The target is a DUF4783 domain-containing protein from Bacteroidaceae: MKKRVLLGMASLLLSVSLLMAQEIPAGVITAFKRGSSQELSKYMGDKVNLVLQGSSANVDKKKATAMMQEFFTENKVNAFDVNHQGKRDESSFVIGTLTTTKGKFRVNCFLKKVQTQYLIHQIRIDKINE

Our starting nanobody, numbered sequentially along its chain, is: EVQLQASGGGLVQAGGSLRLSCAASGSVLNVKYMAWYRQSPGKERELVAKSDGIDNTYADSVKGRFTISNDAAKNTVDLQMNSLKPEDTAVYYCNAAVLARVGGRVRFADVWGQGTQVTVSS

Folding the sequences together gives this model.
């Protein structure tokens, strides 16, 4: 009885842990790998700061998705390699190299905890020259 | 190394306006937020305004008179100060929480600029 209760409690705790929001959702990395603005939108906050090619805009999720779709259309993604990721306080980040048909870009994706989920707050994409 | 360069201070009459500017430079990968603090003689340093690129917050004493503007593309933050009062006299400090490359490592860092004097005469 004690072993069954302990195993049940441990299983429940593991199940609850798996349901908690990931600080860096794997879906964000997959969305960049696939060049999919629709997949990326699932992890956006209500507003997103987009810093694309030296231009900054504060936009809602719908506009951010459209702007990312335009970017991926013009820069067909061949690969996305995560260079760094981490967290501090209620923030997290993914920094990666996006390899496209028009060259390589550094992606800096910054997330903030909103209630129980980490959602994209900012996406910065800068061309890598050389 | 990340550096904050602040400018725009000076002497102004009560009721006047000043605009402070701060730019982050160096090995900055991301800026979590930028802020303005101030310190009057004999007092503790206090937050004046803070921006994370989307949301802005202000100290009660400056709300309605000061406006913070964040430009994430330039890693700059400006503070437009209107309807200045003698009690706004202080050294103003730019502050940023950044993600930076230091050596071979990526780290969060809190960085402070050198202060700029704002003097409001009656």
């Amino acid at each position: 009885m004690k072993k069954r209760v302990l195993l049940g409690m441990a299983s429940l705790l593991l199940s609850v842990s798996l349901l908690m929001a990931q600080e860096i959702p794997a879906g964000v990395i997959t969305a960049f790998k696939r060049g999919s603005s629709q997949e990326l939108s699932k992890y956006m906050g209500d507003k997103v700061n987009l810093v694309l090619q030296g231009s900054s805009a504060n936009v809602d999720k719908k506009k951010a998705t459209a702007m990312m779709q335009e970017f991926f259309t013009e820069n067909k993604v061949n690969a996305f390699d995560v260079n760094h990721q981490g967290k501090r306080d209620e923030s997290s980040f993914v920094i990666g190299t996006l390899t496209t048909t028009k060259g390589k870009f550094r992606v800096n994706c910054f997330l903030k905890k909103v209630q129980t989920q980490y959602l994209i707050h900012q996406i910065r994409i800068d061309k890598i020259n050389e | 190394e990340v550096q904050l360069q602040a400018s725009g201070g000076g002497l102004v009459q009560a009721g006047g306006s000043l605009r402070l500017s701060c730019a982050a430079s160096g090995s900055v990968l991301n800026v979590k937020y930028m802020a303005w603090y101030r310190q009057s003689p004999g007092k503790e340093r206090e937050l004046v305004a803070k921006s994370d690129g989307i949301d802005n917050t202000y100290a009660d004493s400056v709300k309605g008179r000061f406006t913070i503007s964040n430009d994430a593309a330039k890693n700059t933050v400006d503070l437009q100060m209107n309807s200045l009062k003698p009690e706004d006299t202080a050294v103003y400090y730019c502050n940023a929480a950044v993600l930076a490359r230091v050596g071979g490592r990526v780290r969060f860092a809190d960085v402070w600029g050198q202060g700029t004097q704002v003097t409001v005469s009656s």

All the structures and binding outcomes we discuss are computed, not measured.

## Step 1: D52H and A109Q

We begin with two binder substitutions, D52H and A109Q. In CDR2, D52 forms a salt bridge with target K112, and packs and makes a backbone hydrogen bond with target H121. In CDR3, A109 only grazes target R88. Predicted affinity decreases sharply, and no reliable binding pose emerges. The lost charge pair is a plausible cause, although we cannot separate the substitutions.

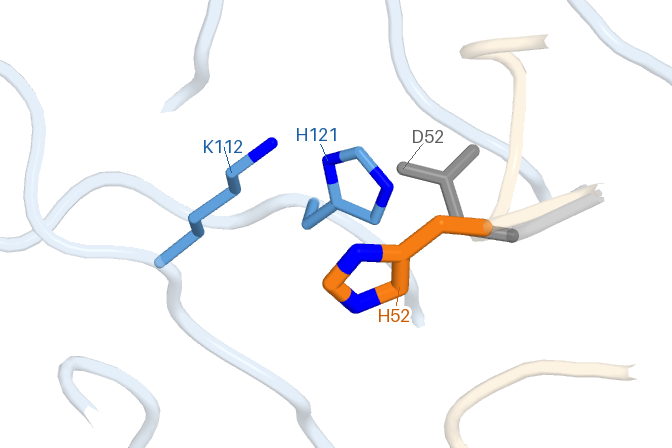
Here is D52H beside target K112 and H121, with the old side chain gray, the new one orange and target residues blue. These views use one predicted model apiece and draw its polar contacts as dashes; the text counts only contacts that most of the models share.

## Step 2: R101K

The starting design remains our parent, the best so far. R101K changes a CDR3 arginine that hydrogen-bonds to target H84. Predicted affinity is essentially unchanged, so we keep arginine. Lysine finds no lasting partner, and binder L29 and N30 lose their hydrogen bonds to target N108, suggesting that these bonds contribute little.

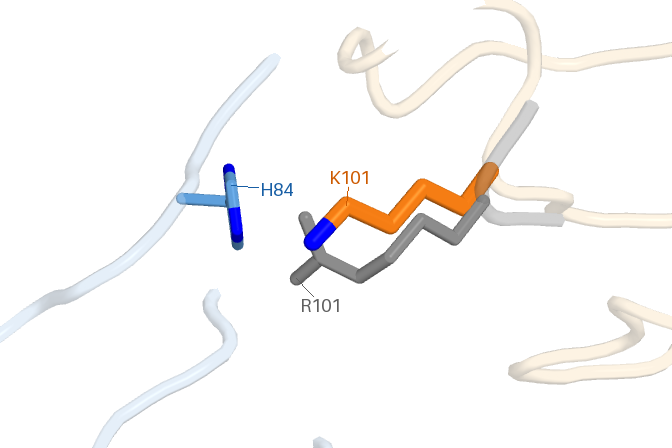
R101K is shown with target H84.

## Step 3: D52E

D52E lengthens the acid paired with target K112. Predicted affinity holds level, and the parent stays. Glutamate only brushes target S91, K112 and H121, and neighbouring CDR2 contacts loosen, while binder N30 reaches target R124 and binder L99 reaches target F110. Gains and losses may cancel.

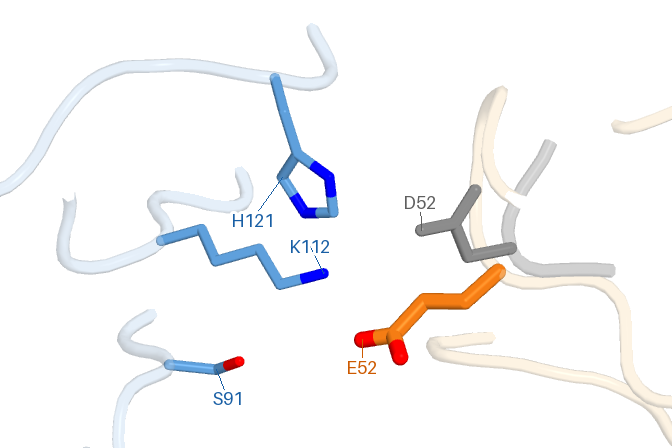
D52E appears with target S91, K112 and H121.

## Step 4: N30R and F108E

Now consider N30R with F108E. In CDR1, N30 hydrogen-bonds to target N108 and Q122 and touches F110. In CDR3, the binder's F108 lies against target R88, F93 and F110. The pair is predicted to destabilize the complex severely, leaving no dependable pose. Arginine may crowd its site, or glutamate may suit the aromatic surface poorly.

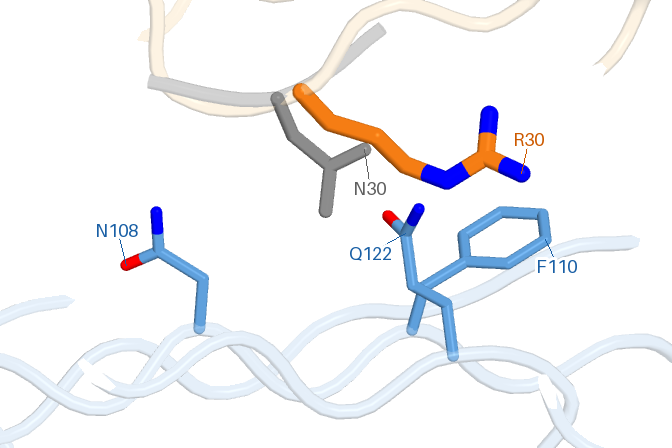
We see N30R with target N108, F110 and Q122.

## Step 5: D52L

D52L puts a hydrophobic side chain where aspartate meets target K112 and H121. The result is a large decrease in predicted affinity, without a credible pose. Since glutamate is tolerated and leucine is not, negative charge probably matters more here than exact geometry.

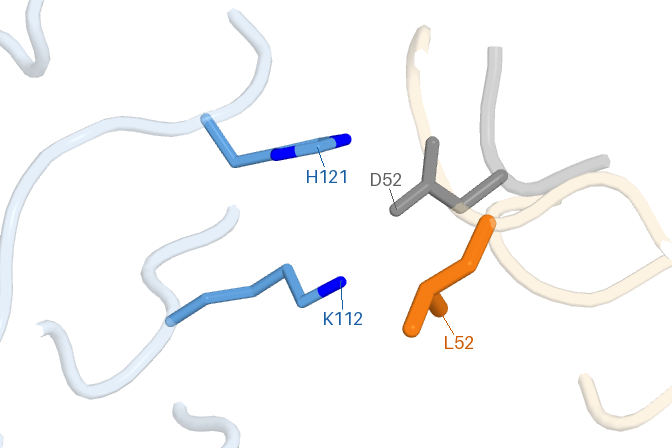
D52L is overlaid on the parent's pose, beside target K112 and H121.

## Step 6: K32L

K32L replaces a CDR1 lysine resting against target F110. Predicted affinity increases, and this becomes the parent. Leucine keeps that contact, and binder N30 gains a hydrogen bond to target R124. Binder F108 picks up target K87 but loses F110 and its backbone bond to R88. Leucine likely covers the aromatic ring without the cost of partly burying a charge.

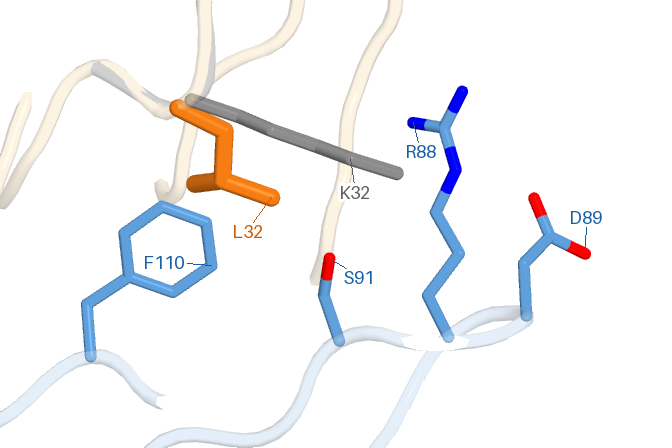
K32L is drawn with target R88, D89, S91 and F110.

## Step 7: G53E

G53E adds a side chain to a CDR2 glycine that makes a backbone hydrogen bond with target N58. This is predicted to destabilize the complex greatly. The bond survives and glutamate even packs against target N49, so the contacts do not explain the loss. Perhaps the loop needs glycine's conformational freedom.

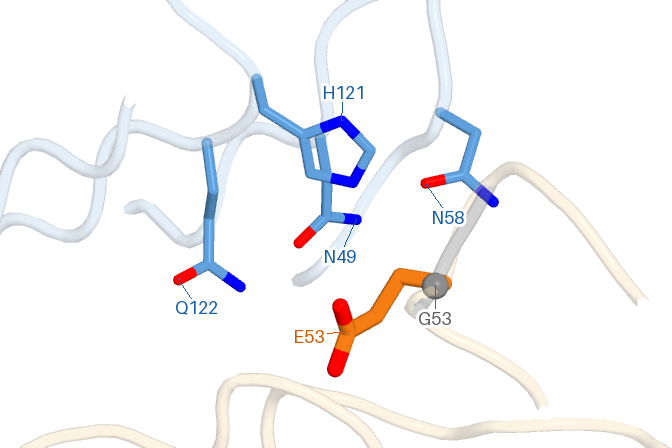
G53E appears among target N49, N58, H121 and Q122.

## Step 8: L32V and D110G

L32V shortens the side chain on target F110, while D110G removes a CDR3 acid that forms a salt bridge with target R88. Predicted affinity decreases. Valine still touches F110, but glycine has no steady partner, and binder N30 loses its bond to target R124. Binder F108 gains some packing, apparently too little to compensate. Either substitution could be responsible.

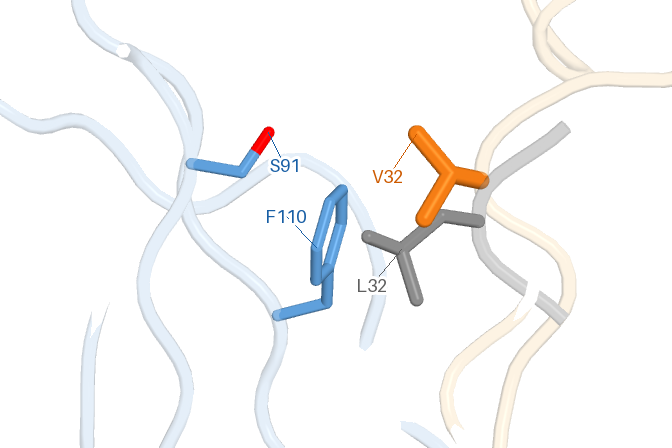
Here is L32V with target S91 and F110.

## Step 9: I54V and A97L

Next come I54V and A97L. In CDR2, I54 lies across target strand residues K47, V48, N49 and H121, while A97 in CDR3 skims target R88. Together they are predicted to destabilize the complex. Valine gains a backbone bond to target N58 but packs only against H121, and leucine still hardly reaches R88. Reduced packing is a likely contributor.

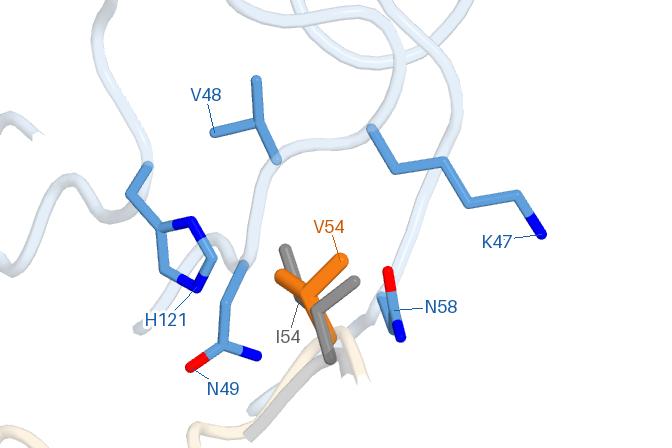
I54V is shown with target K47, V48, N49, N58 and H121.

## Step 10: D52E and D110L

D52E and D110L alter the acids paired with target K112 and R88, respectively. Predicted affinity decreases steeply, and no trustworthy pose remains. D52E alone is neutral in the starting design, so suspicion falls on D110L, or on disturbing both salt bridges at once.

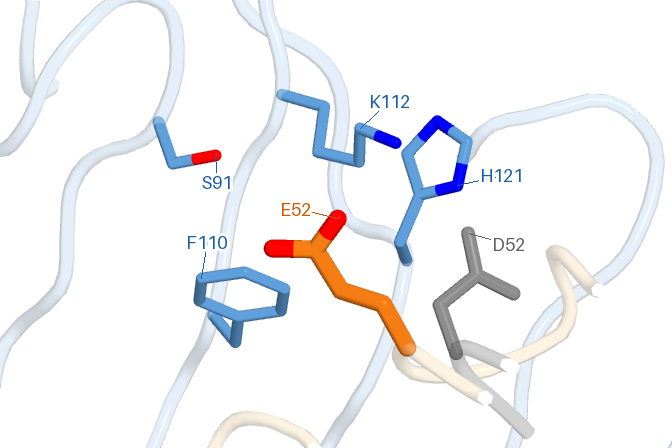
We see D52E with target S91, F110, K112 and H121.

## Step 11: L99I and F108Y

L99I and F108Y both sit in CDR3. Each original residue touches target F93, and binder F108 also meets target K87 and R88. The pair is predicted to stabilize the complex, and both join K32L in the parent. Those contacts persist, while tyrosine adds hydrogen bonds to target S91 and the backbones of S91 and S92. Its hydroxyl plausibly anchors the ring, though this step cannot divide the credit.

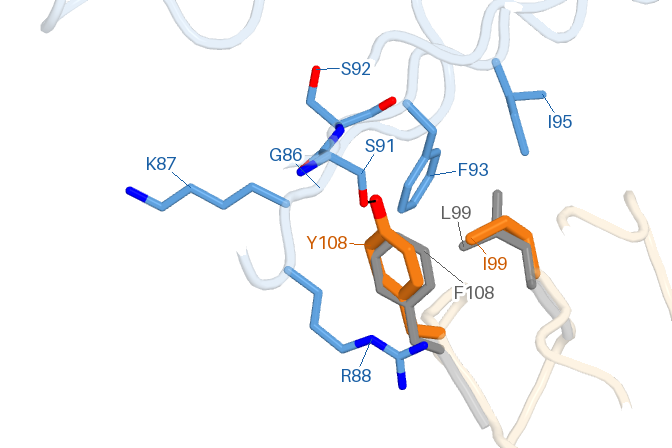
F108Y and L99I appear with target G86, K87, R88, S91, S92, F93 and I95.

## Step 12: L32Y and I99L

L32Y enlarges the residue on target F110, and I99L restores leucine against target F93. We get a large decrease in predicted affinity. Both contacts remain, and leucine also reaches target I95, but binder Y108 loses its bonds to the backbones of target S91 and S92. Either substitution may nudge CDR3 out of position.

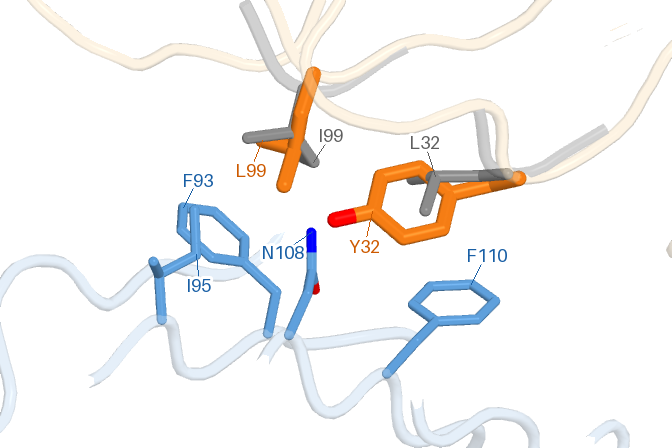
I99L and L32Y are drawn with target F93, I95, N108 and F110.

## Step 13: D110T

D110T on its own neutralizes the binder's partner for target R88. Predicted affinity decreases. Threonine scarcely reaches the arginine, and binder Y108 loses its hydrogen bonds to target S91 and S92. The salt bridge may therefore both attract the target and position the nearby tyrosine.

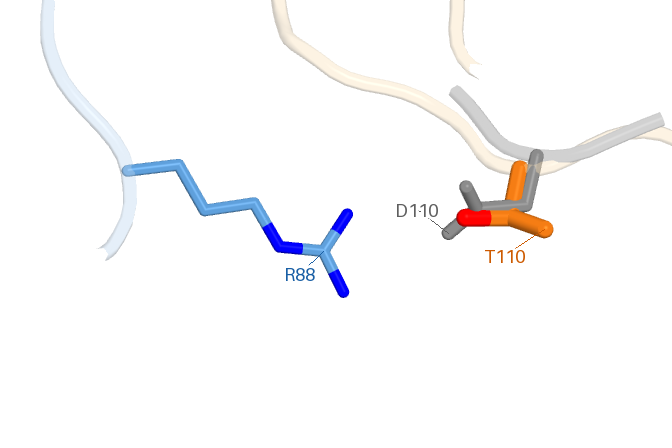
Here is D110T beside target R88.

## Step 14: I54V

I54V, now alone, trims one carbon from the side chain spanning target K47, V48, N49 and H121. It is predicted to destabilize the complex. Valine retains N49 and H121 but loses the other two, suggesting that this surface rewards isoleucine's reach.

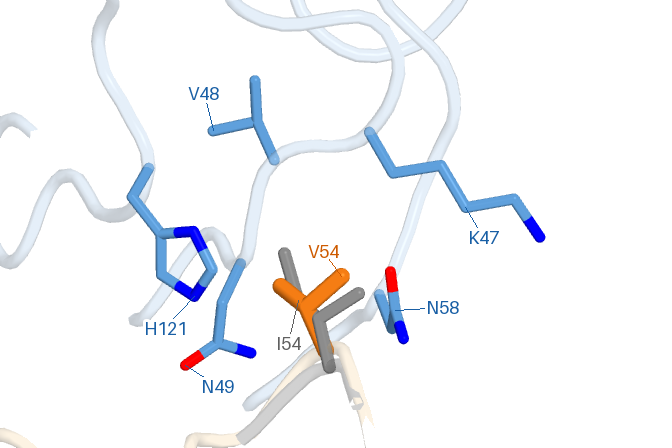
I54V appears beside target K47, V48, N49, N58 and H121.

## Step 15: L29Y and I54V

The same I54V substitution now comes with L29Y, at a CDR1 leucine touching target I95. Predicted affinity stays about level, and the parent is retained. Valine again packs only against target N49 and H121. Tyrosine keeps target I95 and adds H84, R106 and a backbone bond to N108. Compared with step 14, its broader contact seems to offset valine's cost.

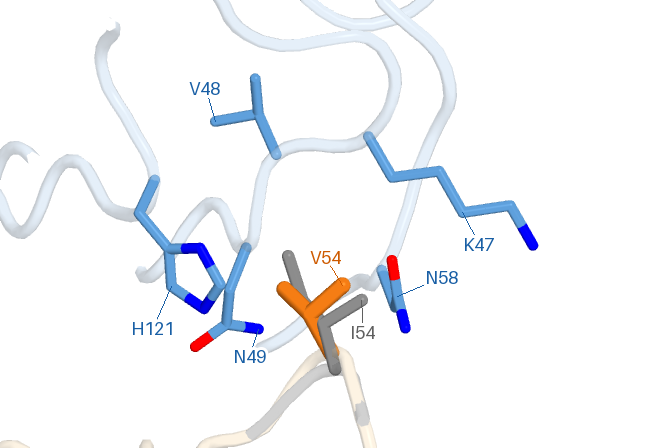
We see I54V among target K47, V48, N49, N58 and H121.

## Step 16: I54V and I99L

Here I54V, on the target's K47 to N49 strand, accompanies I99L, on target F93. Predicted affinity decreases sharply. Valine packs against only K47 and H121, and although leucine keeps F93, binder Y108 loses its bonds to target S91 and S92. The loss exceeds that of I54V alone, so isoleucine at binder position 99 probably helps position Y108, consistent with step 12.

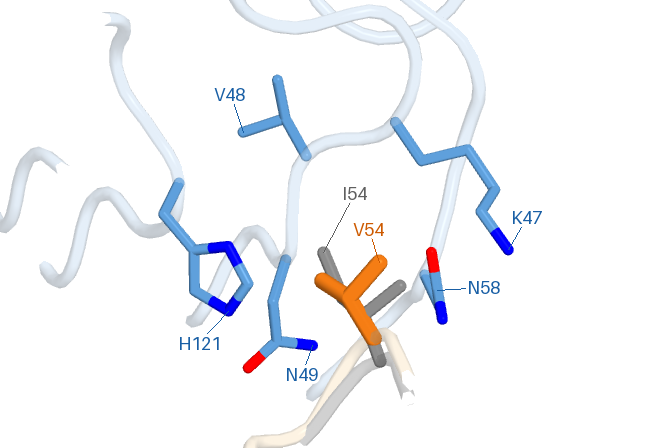
I54V is drawn with target K47, V48, N49, N58 and H121.

## What this target wants

The best design comes from step 11 and carries K32L, L99I and F108Y, with a large increase in predicted affinity over the start: EVQLQASGGGLVQAGGSLRLSCAASGSVLNVLYMAWYRQSPGKERELVAKSDGIDNTYADSVKGRFTISNDAAKNTVDLQMNSLKPEDTAVYYCNAAVIARVGGRVRYADVWGQGTQVTVSS

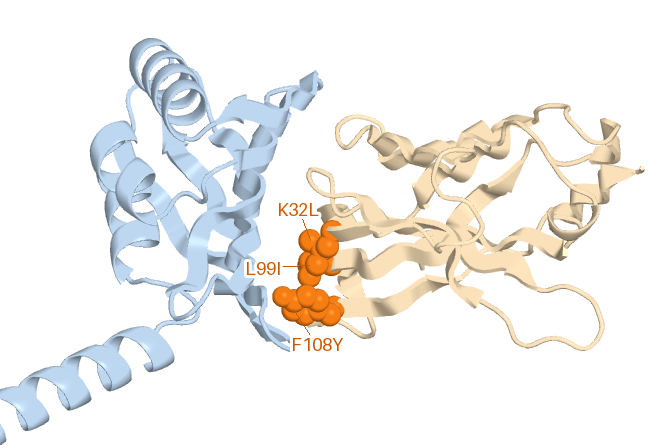
The whole final complex shows the target in pale blue, the binder in pale orange and the substituted side chains as orange spheres.

So what do we take away? The predictions favor acids at binder positions 52 and 110, facing target K112 and R88. They also favor particular aliphatic shapes: leucine at 32 on target F110, isoleucine at 54 across target K47 to N49 and H121, and isoleucine at 99 on target F93. At binder position 108, the favored design has a tyrosine that combines packing with hydrogen bonds to target S91 and S92, while binder N30 supplies bonds to target Q122 and R124. Tyrosine at binder position 29 looks promising, though we see it only alongside I54V.

The predictions argue against neutralizing either acid, replacing binder G53 with glutamate, shortening I54 or returning position 99 to leucine. On this target, even moving or removing a single methyl group can lower predicted affinity.